Editing a nanobody against an HPt domain

The surface that this nanobody covered was a mostly helical face of an HPt domain-containing protein from Cytophagales. It offered a hydrophobic patch of aromatic, methionine and isoleucine side chains, bordered by acidic residues and lysines.

The target sequence was: MYQLISPQTIIQYFGDDDKEMLQEMVQIILDTNLNDLKHLHPHYEEKDFSSIKKKCHKAKPSMSYVGAVETRKLLEKIESDLENSRPTYEVLLEHIHIIDKELKHFLDNL

The starting nanobody, of 124 residues, was: QVQLVESGGGLVQPGGSLRLSCAASGFHFRLYAMNWVRQPPGKGLEWVSGINPNGDETTYADSVEGRFTIIRDNDKKMVYLQMTSLKTEDTAVYYCAREKSLGGSGSFDDVSVEGQGTQVTVSS

Backbone model:
């Protein structure tokens, strides 16, 4: 059972007939969006809210494509009040670790 | 090897129309947001338009919104830019570029120019 992502949504967007493509899609998300979002603490410490906003914004479409609607809501919340978003970011980090595992499980069951 | 081949440019009068094409090969085209960027004479690259992998979300620079339409055909691995109401300031070399994320973000982040581009000249 998937807690945060939706395999149905992934298949709706990308189809299920090219497993190598789905593997590449997951790898793009892991290497770009999830990697970026795991490392925002230095930006909070430097008060570099521009970088935080940019990386959250870039991740929103990827969260929609994998059906992670609750995670997308966290990204929107961070963007709406960057200066007070540190607690929301800690919740987002929990989501990011779960999504990492779920995307890998999705690939294992192709 | 990734290839992006632009075509369809030419000389056109102000108010005219052109359709640019971009043929893609060598990568999983359906995964990537695609963009048009342009380089006016003597200037740097300027983002024009973007389209998400499914083709159902499009973005445009303010200077072209309402005049340009980006379209993709995933079966043919093609991106198009339909240009209307062309102005002299639209004169540029136009490039298609793939975005290395799943978004059609409307920014230069992770966009690479890989083809030779196609020249659009808008002149009386």
């Amino acid at each position: 059972m998937y807690q945060l992502i939706s395999p149905q949504t992934i298949i709706q967007y990308f189809g299920d007939d090219d497993k190598e493509m789905l593997q590449e899609m997951v790898q793009i998300i892991l290497d770009t969006n999830l990697n970026d979002l795991k490392h925002l603490h230095p930006h909070y410490e430097e008060k570099d809210f521009s970088s935080i906003k940019k990386k959250c914004h870039k991740a929103k479409p990827s969260m929609s494509y994998v059906g992670a609607v609750e995670t997308r809501k966290l990204l929107e919340k961070i963007e709406s009040d960057l200066e007070n978003s540190r607690p929301t970011y800690e919740v987002l980090l929990e989501h990011i670790h779960i999504i990492d595992k779920e995307l890998k499980h999705f690939l294992d069951n192709l | 090897q990734v290839q992006l081949v632009e075509s369809g440019g030419g000389l056109v009068q102000p108010g005219g129309s052109l359709r640019l094409s971009c043929a893609a090969s060598g990568f999983h085209f359906r995964l990537y947001a695609m963009n048009w960027v342009r380089q006016p004479p003597g200037k740097g690259l300027e983002w024009v338009s973007g389209i998400n992998p499914n083709g159902d979300e499009t973005t445009y620079a303010d200077s072209v919104e309402g005049r340009f339409t980006i379209i993709r055909d995933n079966d043919k691995k093609m991106v198009y830019l339909q240009m209307t109401s062309l102005k002299t300031e639209d004169t540029a070399v136009y490039y298609c570029a793939r975005e290395k994320s799943l978004g059609g973000s409307g920014s230069f982040d992770d966009v690479s120019v890989e083809g030779q581009g196609t020249q659009v000249t808008v002149s009386s």

All structures and changes in binding described here were predicted by computation, not observed in experiments. Residues are numbered sequentially along each chain, not by an antibody scheme.

At the start, binder Leu31 and Leu102 lay on the hydrophobic patch, binder His28 and Tyr32 hydrogen-bonded to target Glu24, and binder Asp109 and Asp110 paired with target Lys54 and Lys58. Every edit was to the binder, and each mutant was compared with its parent, the best design up to that point.

The first mutant carried Pro53→Val, replacing a proline that rested against target Tyr65. The edit was predicted to improve binding and was carried forward. Valine kept the Tyr65 contact, binder Asn54 joined it on that ring, and binder Arg30 gained a hydrogen bond to the backbone of target Tyr13, although some packing was lost elsewhere. Releasing proline's constraint on the backbone may have let the loop settle more comfortably.

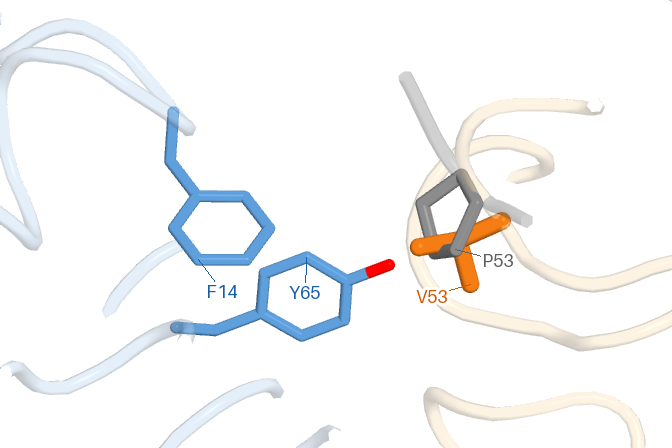
Pro53→Val beside target Phe14 and Tyr65, with the old side chain in gray, the new one in orange and target residues in blue. Each close-up shows one of several predicted models, with close polar atoms joined by dashes; only those that persist from model to model count as bonds in the text.

Leu31→Ile altered a residue nestled among target Phe14, Met21, Glu24, Met25 and Ile28. This mutant scored far above its parent and took its place. Isoleucine touched the same residues, while binder Val53 now reached target Phe14. The contacts alone hardly explained so large a gain. Isoleucine is the same size as leucine but branches closer to the backbone, so its shape probably suited the patch better.

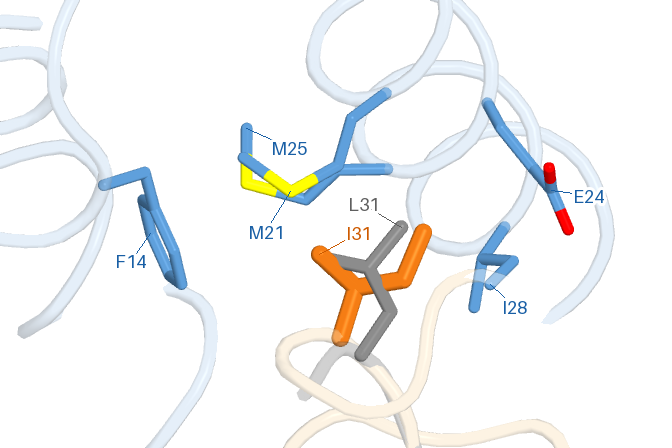
Leu31→Ile among target Phe14, Met21, Glu24, Met25 and Ile28.

Gly103→Ile added a side chain where glycine had only grazed target Lys58 and Pro61. The modelled interface deteriorated sharply, and the parent stayed. The isoleucine lay against Lys58, but binder Ile31 and Lys100 lost touch with target Ile28, and binder Asn54 left target Tyr65. The loop may have needed glycine's small size or backbone freedom.

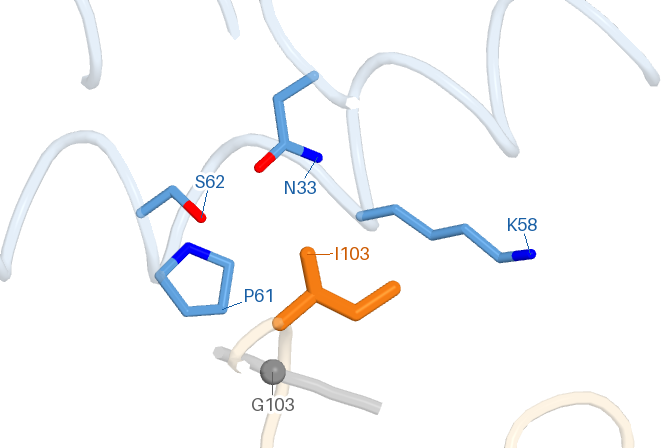
Gly103→Ile with target Asn33, Lys58, Pro61 and Ser62.

Ile31→Leu + Asp110→Ser restored leucine on the hydrophobic patch and replaced an aspartate that formed a salt bridge with target Lys58. The mutant was expected to be a much weaker binder and was dropped. Leucine kept the same neighbours, but serine scarcely reached Lys58, and binder Val53 and Leu102 lost target Phe14 and Met25, respectively. The earlier comparison at position 31 suggested that leucine bore some of the blame, leaving the cost of the salt bridge unknown.

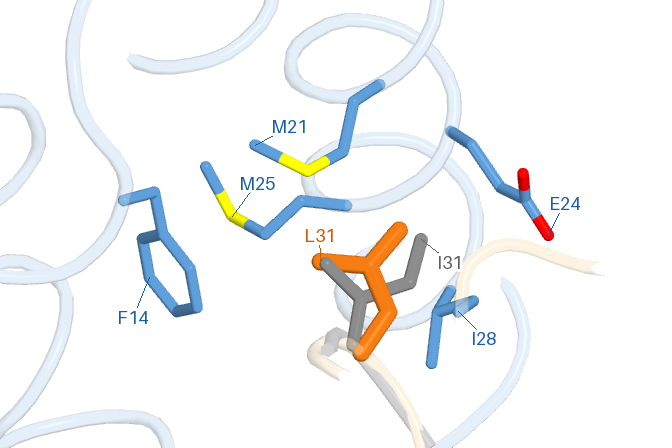
Ile31→Leu with target Phe14, Met21, Glu24, Met25 and Ile28.

Tyr32→Phe removed the hydroxyl from a tyrosine that hydrogen-bonded to target Glu24 and leaned on target Ile28. It was predicted to impair binding severely, so tyrosine stayed. The ring still met Ile28, but the hydrogen bond was gone, and binder Ile31 and Lys100 slipped off that same isoleucine. A new backbone hydrogen bond between binder Val53 and target Tyr65 did not compensate. The hydroxyl probably both satisfied the carboxylate and helped position the nearby packing.

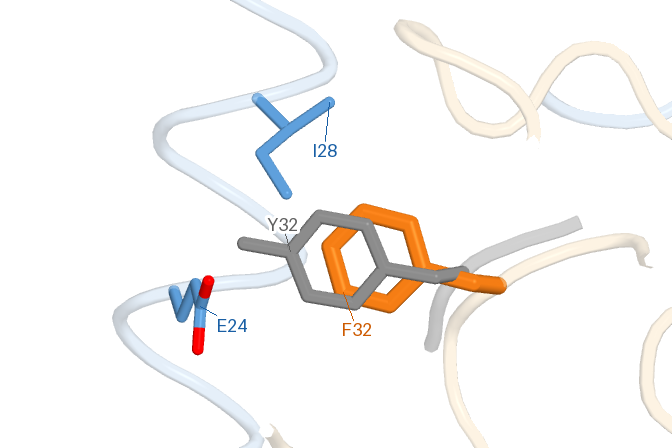
Tyr32→Phe beside target Glu24 and Ile28.

Asn52→Leu changed a residue in only faint contact with target Pro61 and Tyr65. The mutant scored below the parent and was set aside. Leucine packed against Pro61, while binder Asn54 lost target Tyr65 and binder Lys100 lost target Ile28. The new hydrophobic contact seemed to come at the expense of existing ones.

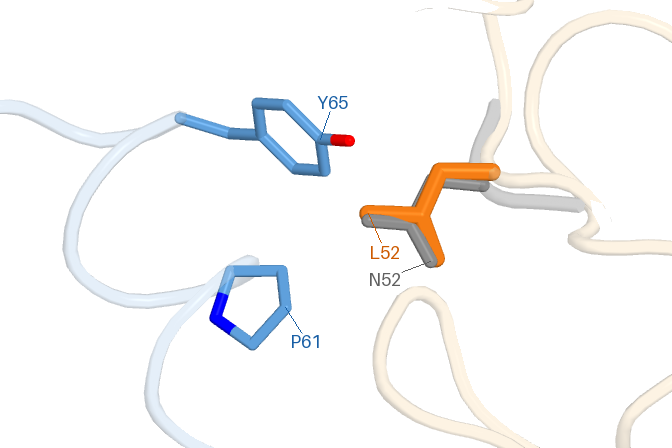
Asn52→Leu beside target Pro61 and Tyr65.

Gly103→Leu put a different side chain on the glycine that skirted target Lys58 and Pro61. Predicted binding was greatly impaired, and the edit was not kept. Leucine reached target His57 and Pro61, but binder Ile31 lost target Ile28 and binder Leu102 lost target Met25. Both bulky replacements thus gained contact locally while loosening the hydrophobic centre, which suggested that this loop sat best with glycine.

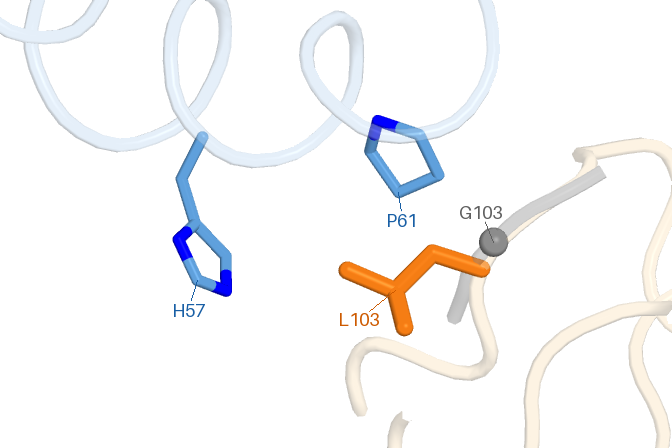
Gly103→Leu beside target His57 and Pro61.

His28→Tyr + Ser107→Asp changed two separate loops. The histidine had touched target Glu20 and Met21 and hydrogen-bonded to Glu24, whereas the serine had only brushed target Lys54. The modelled interface improved, and this mutant became the parent. Tyrosine lay across target Asp18, Glu20, Met21 and Glu24 and hydrogen-bonded to Asp18, while aspartate formed salt bridges with target Lys54 and Lys58. Either the broader ring or the complementary charge could have been responsible. The gain came even though binder Asp110 now sat near the like-charged target Asp36.

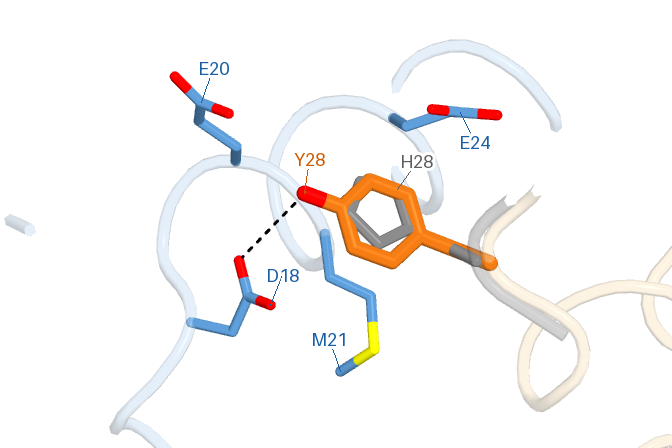
His28→Tyr with target Asp18, Glu20, Met21 and Glu24.

Tyr28→Arg + Asp107→Glu replaced the ring on the target's acidic cluster and the aspartate that bridged its lysines. The pair scored far below the parent and was discarded. Arginine formed salt bridges with target Asp18, Glu20 and Glu24, but glutamate merely touched target Lys54, without bridging either lysine. Binder Lys100 also lost its salt bridge to target Asp31 and its packing on target Ile28 and Thr32. Exposed charge pairs compete with water, so the new ones may have been worth less than what was lost.

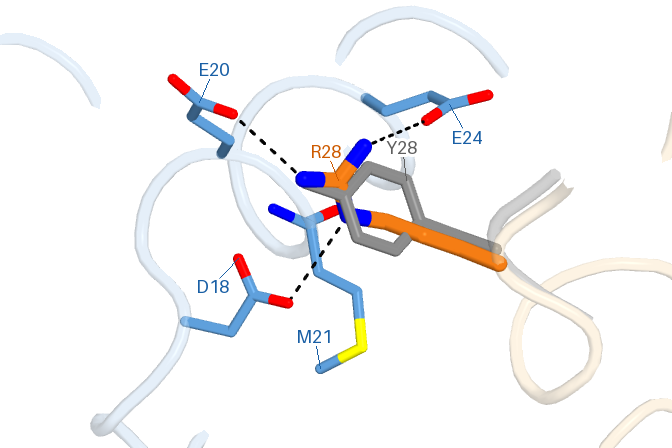
Tyr28→Arg with target Asp18, Glu20, Met21 and Glu24.

Gly106→Glu placed an acid at a position with no lasting target contact. This was expected to give a weaker binder, and glycine was retained. Glutamate found no partner either, and salt bridges disappeared between binder Asp107 and target Lys58 and between binder Lys100 and target Asp31. The effect was probably indirect, through the shape of the loop.

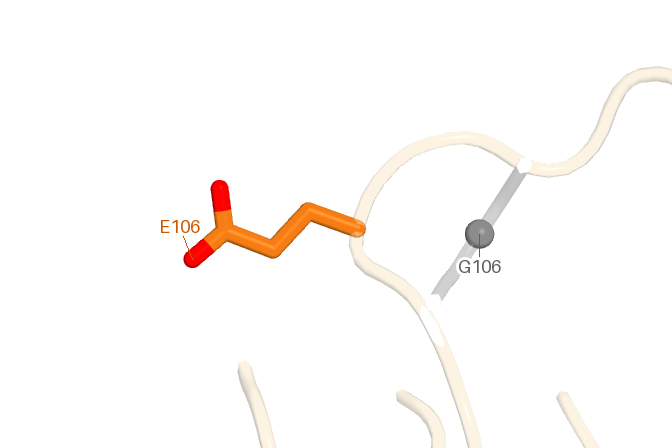
Gly106→Glu, with no target residue close enough to be drawn.

Glu57→Asp shortened another residue that had no steady partner on the target. The mutant scored below the parent, which remained in place. Aspartate likewise made no steady contact. Binder Asp110 was no longer close to target Asp36, which should if anything have helped, so the contacts did not explain the result.

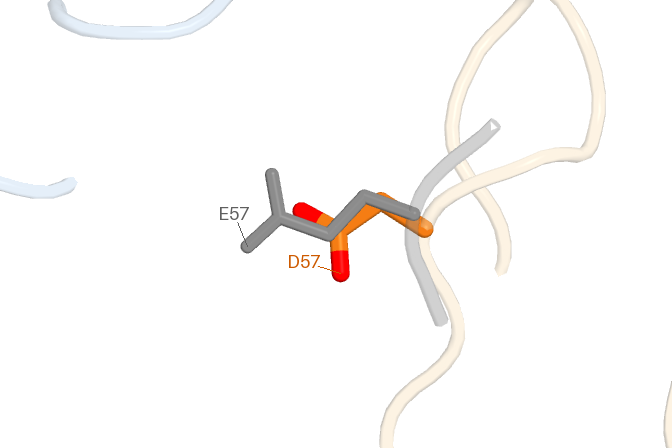
Glu57→Asp, with no target residue near enough to appear.

Asn52→Arg + Val53→Leu enlarged both the asparagine at the fringe of target Pro61 and Tyr65 and the valine that sat on target Phe14 and Tyr65. The modelled interface deteriorated greatly, and neither edit was kept. Arginine lay against Pro61 and leucine retained valine's partners, but binder Asn54 lost Tyr65, and binder Ile31 and Lys100 lost target Ile28. Extra bulk at either position may have disturbed the fit.

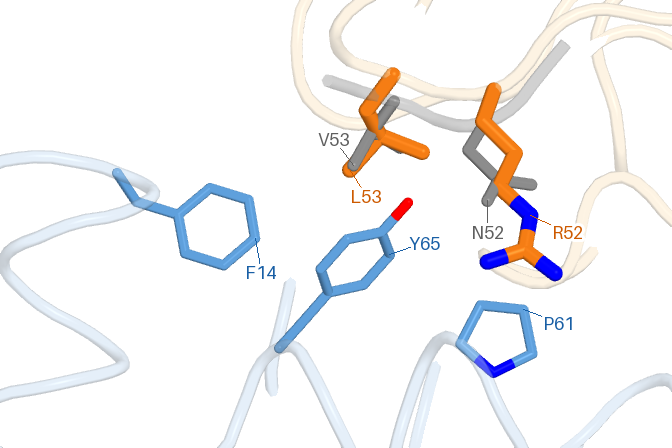
Asn52→Arg + Val53→Leu with target Phe14, Pro61 and Tyr65.

Leu102→Tyr + Ser105→Glu replaced a leucine surrounded by target Phe14, Met25, Ile28, Ile29 and Tyr65, along with a serine resting on target Lys58. Together they were predicted to impair binding, and the parent stood. Tyrosine gained target Ser62 and a backbone hydrogen bond with target Asn33 but gave up Phe14 and Met25, while glutamate made no steady contact. Leucine may have fitted the patch better, although the two edits were not tested separately.

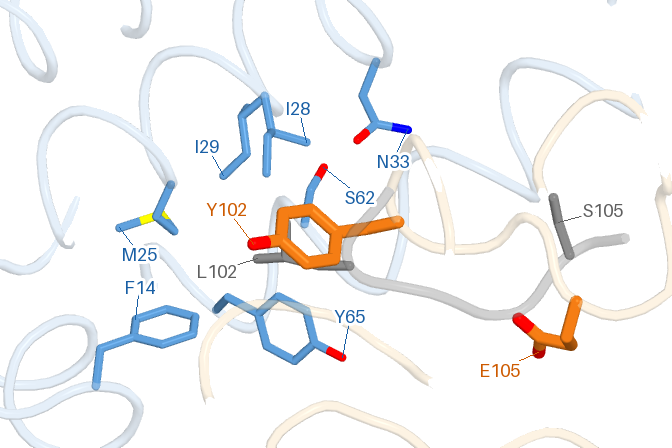
Leu102→Tyr + Ser105→Glu with target Phe14, Met25, Ile28, Ile29, Asn33, Ser62 and Tyr65.

Asn52→Leu then came up in the parent carrying Tyr28 and Asp107, where the asparagine still only skimmed target Pro61 and Tyr65. The mutant was again expected to be a weaker binder and was dropped. Leucine met Pro61 with the same losses at binder Asn54 and Lys100 as before, and binder Tyr28 also lost its hydrogen bond to target Asp18. Seeing this in two backgrounds strengthened the inference that leucine here unsettled nearby contacts.

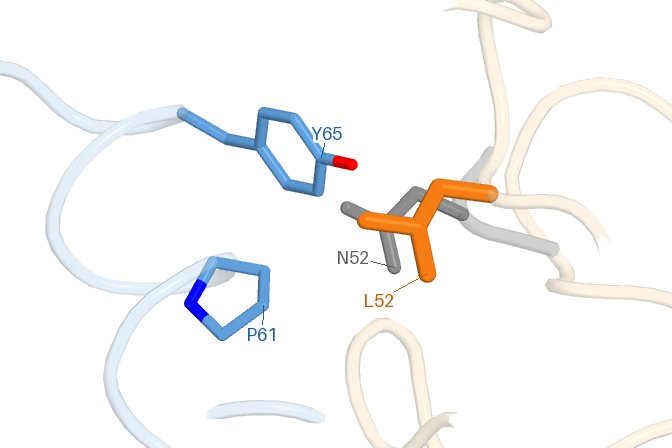
Asn52→Leu with target Pro61 and Tyr65.

Ile31→Met + Ser101→Tyr changed the isoleucine on the hydrophobic patch and a serine that lightly touched target Ile28, Asn33 and Lys58. This mutant scored far below the parent and was not carried forward. The nanobody shifted on the target. Methionine kept only target Phe14 and Met25, while tyrosine lay against target Thr32, Asp36 and Lys58 and hydrogen-bonded to Asp36. Either the loss of isoleucine's compact shape or the added ring could have moved the binder.

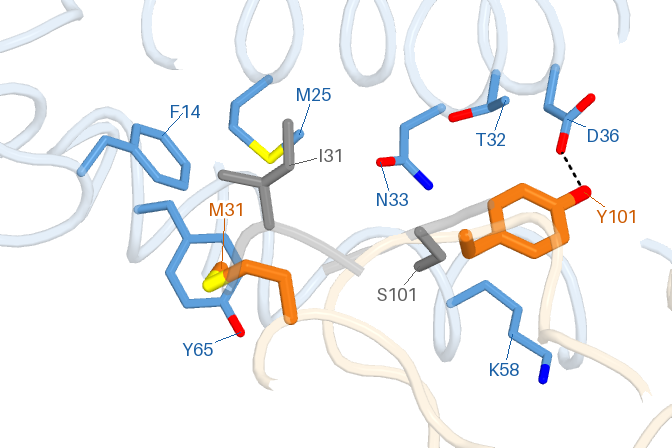
Ile31→Met + Ser101→Tyr with target Phe14, Met25, Thr32, Asn33, Asp36, Lys58 and Tyr65.

Tyr28→Thr exchanged the ring that spanned target Asp18, Glu20, Met21 and Glu24 for a small polar side chain. The edit was predicted to impair binding greatly, and tyrosine stayed. Threonine touched Met21 and hydrogen-bonded to Glu24 but reached neither Asp18 nor Glu20, and binder Tyr32 lost its own bond to Glu24. This single edit suggested that tyrosine's reach and breadth mattered, beyond simply having a hydroxyl.

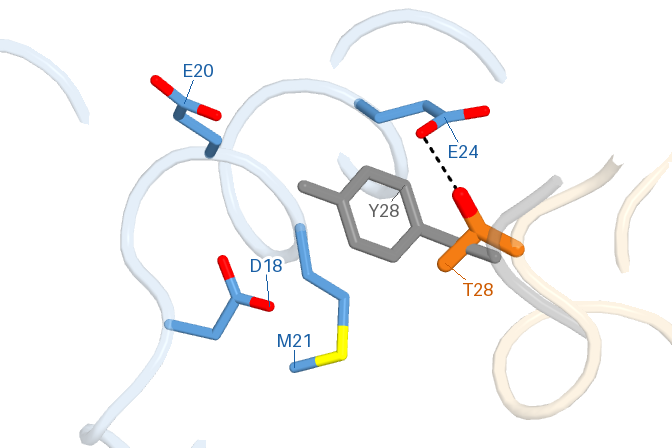
Tyr28→Thr with target Asp18, Glu20, Met21 and Glu24.

The best design overall carried His28→Tyr + Leu31→Ile + Pro53→Val + Ser107→Asp. It was expected to be a much stronger binder than the starting nanobody, and its interface was modelled with confidence.

Its sequence was: QVQLVESGGGLVQPGGSLRLSCAASGFYFRIYAMNWVRQPPGKGLEWVSGINVNGDETTYADSVEGRFTIIRDNDKKMVYLQMTSLKTEDTAVYYCAREKSLGGSGDFDDVSVEGQGTQVTVSS

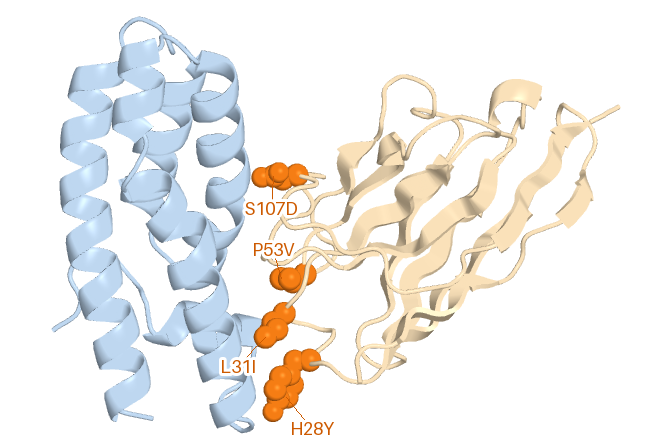
The whole final complex, with the target in pale blue, the binder in pale orange and the side chains that differ from the start as orange spheres.

The predictions favored a binder that covered the target's hydrophobic patch of Phe14, Met21, Met25, Ile28, Ile29 and Tyr65 with well-fitted aliphatic side chains: isoleucine at binder position 31, valine at 53 and, on less direct evidence, leucine at 102. At the acidic border they favored tyrosines at binder positions 28 and 32, which combined packing with hydrogen bonds to target Asp18 and Glu24. The favored design also matched charges, with binder Asp107 and Asp110 facing the target's lysines and binder Lys100 facing target Asp31, although no single edit isolated those pairs.

The predictions disfavored replacing binder Gly103 or Gly106, adding bulk at position 52, shortening Glu57, removing the hydroxyl at 32 or trading the ring at 28 for threonine. New contacts at the margin were generally not worth having when they came with looser packing on target Met25, Ile28 or Tyr65.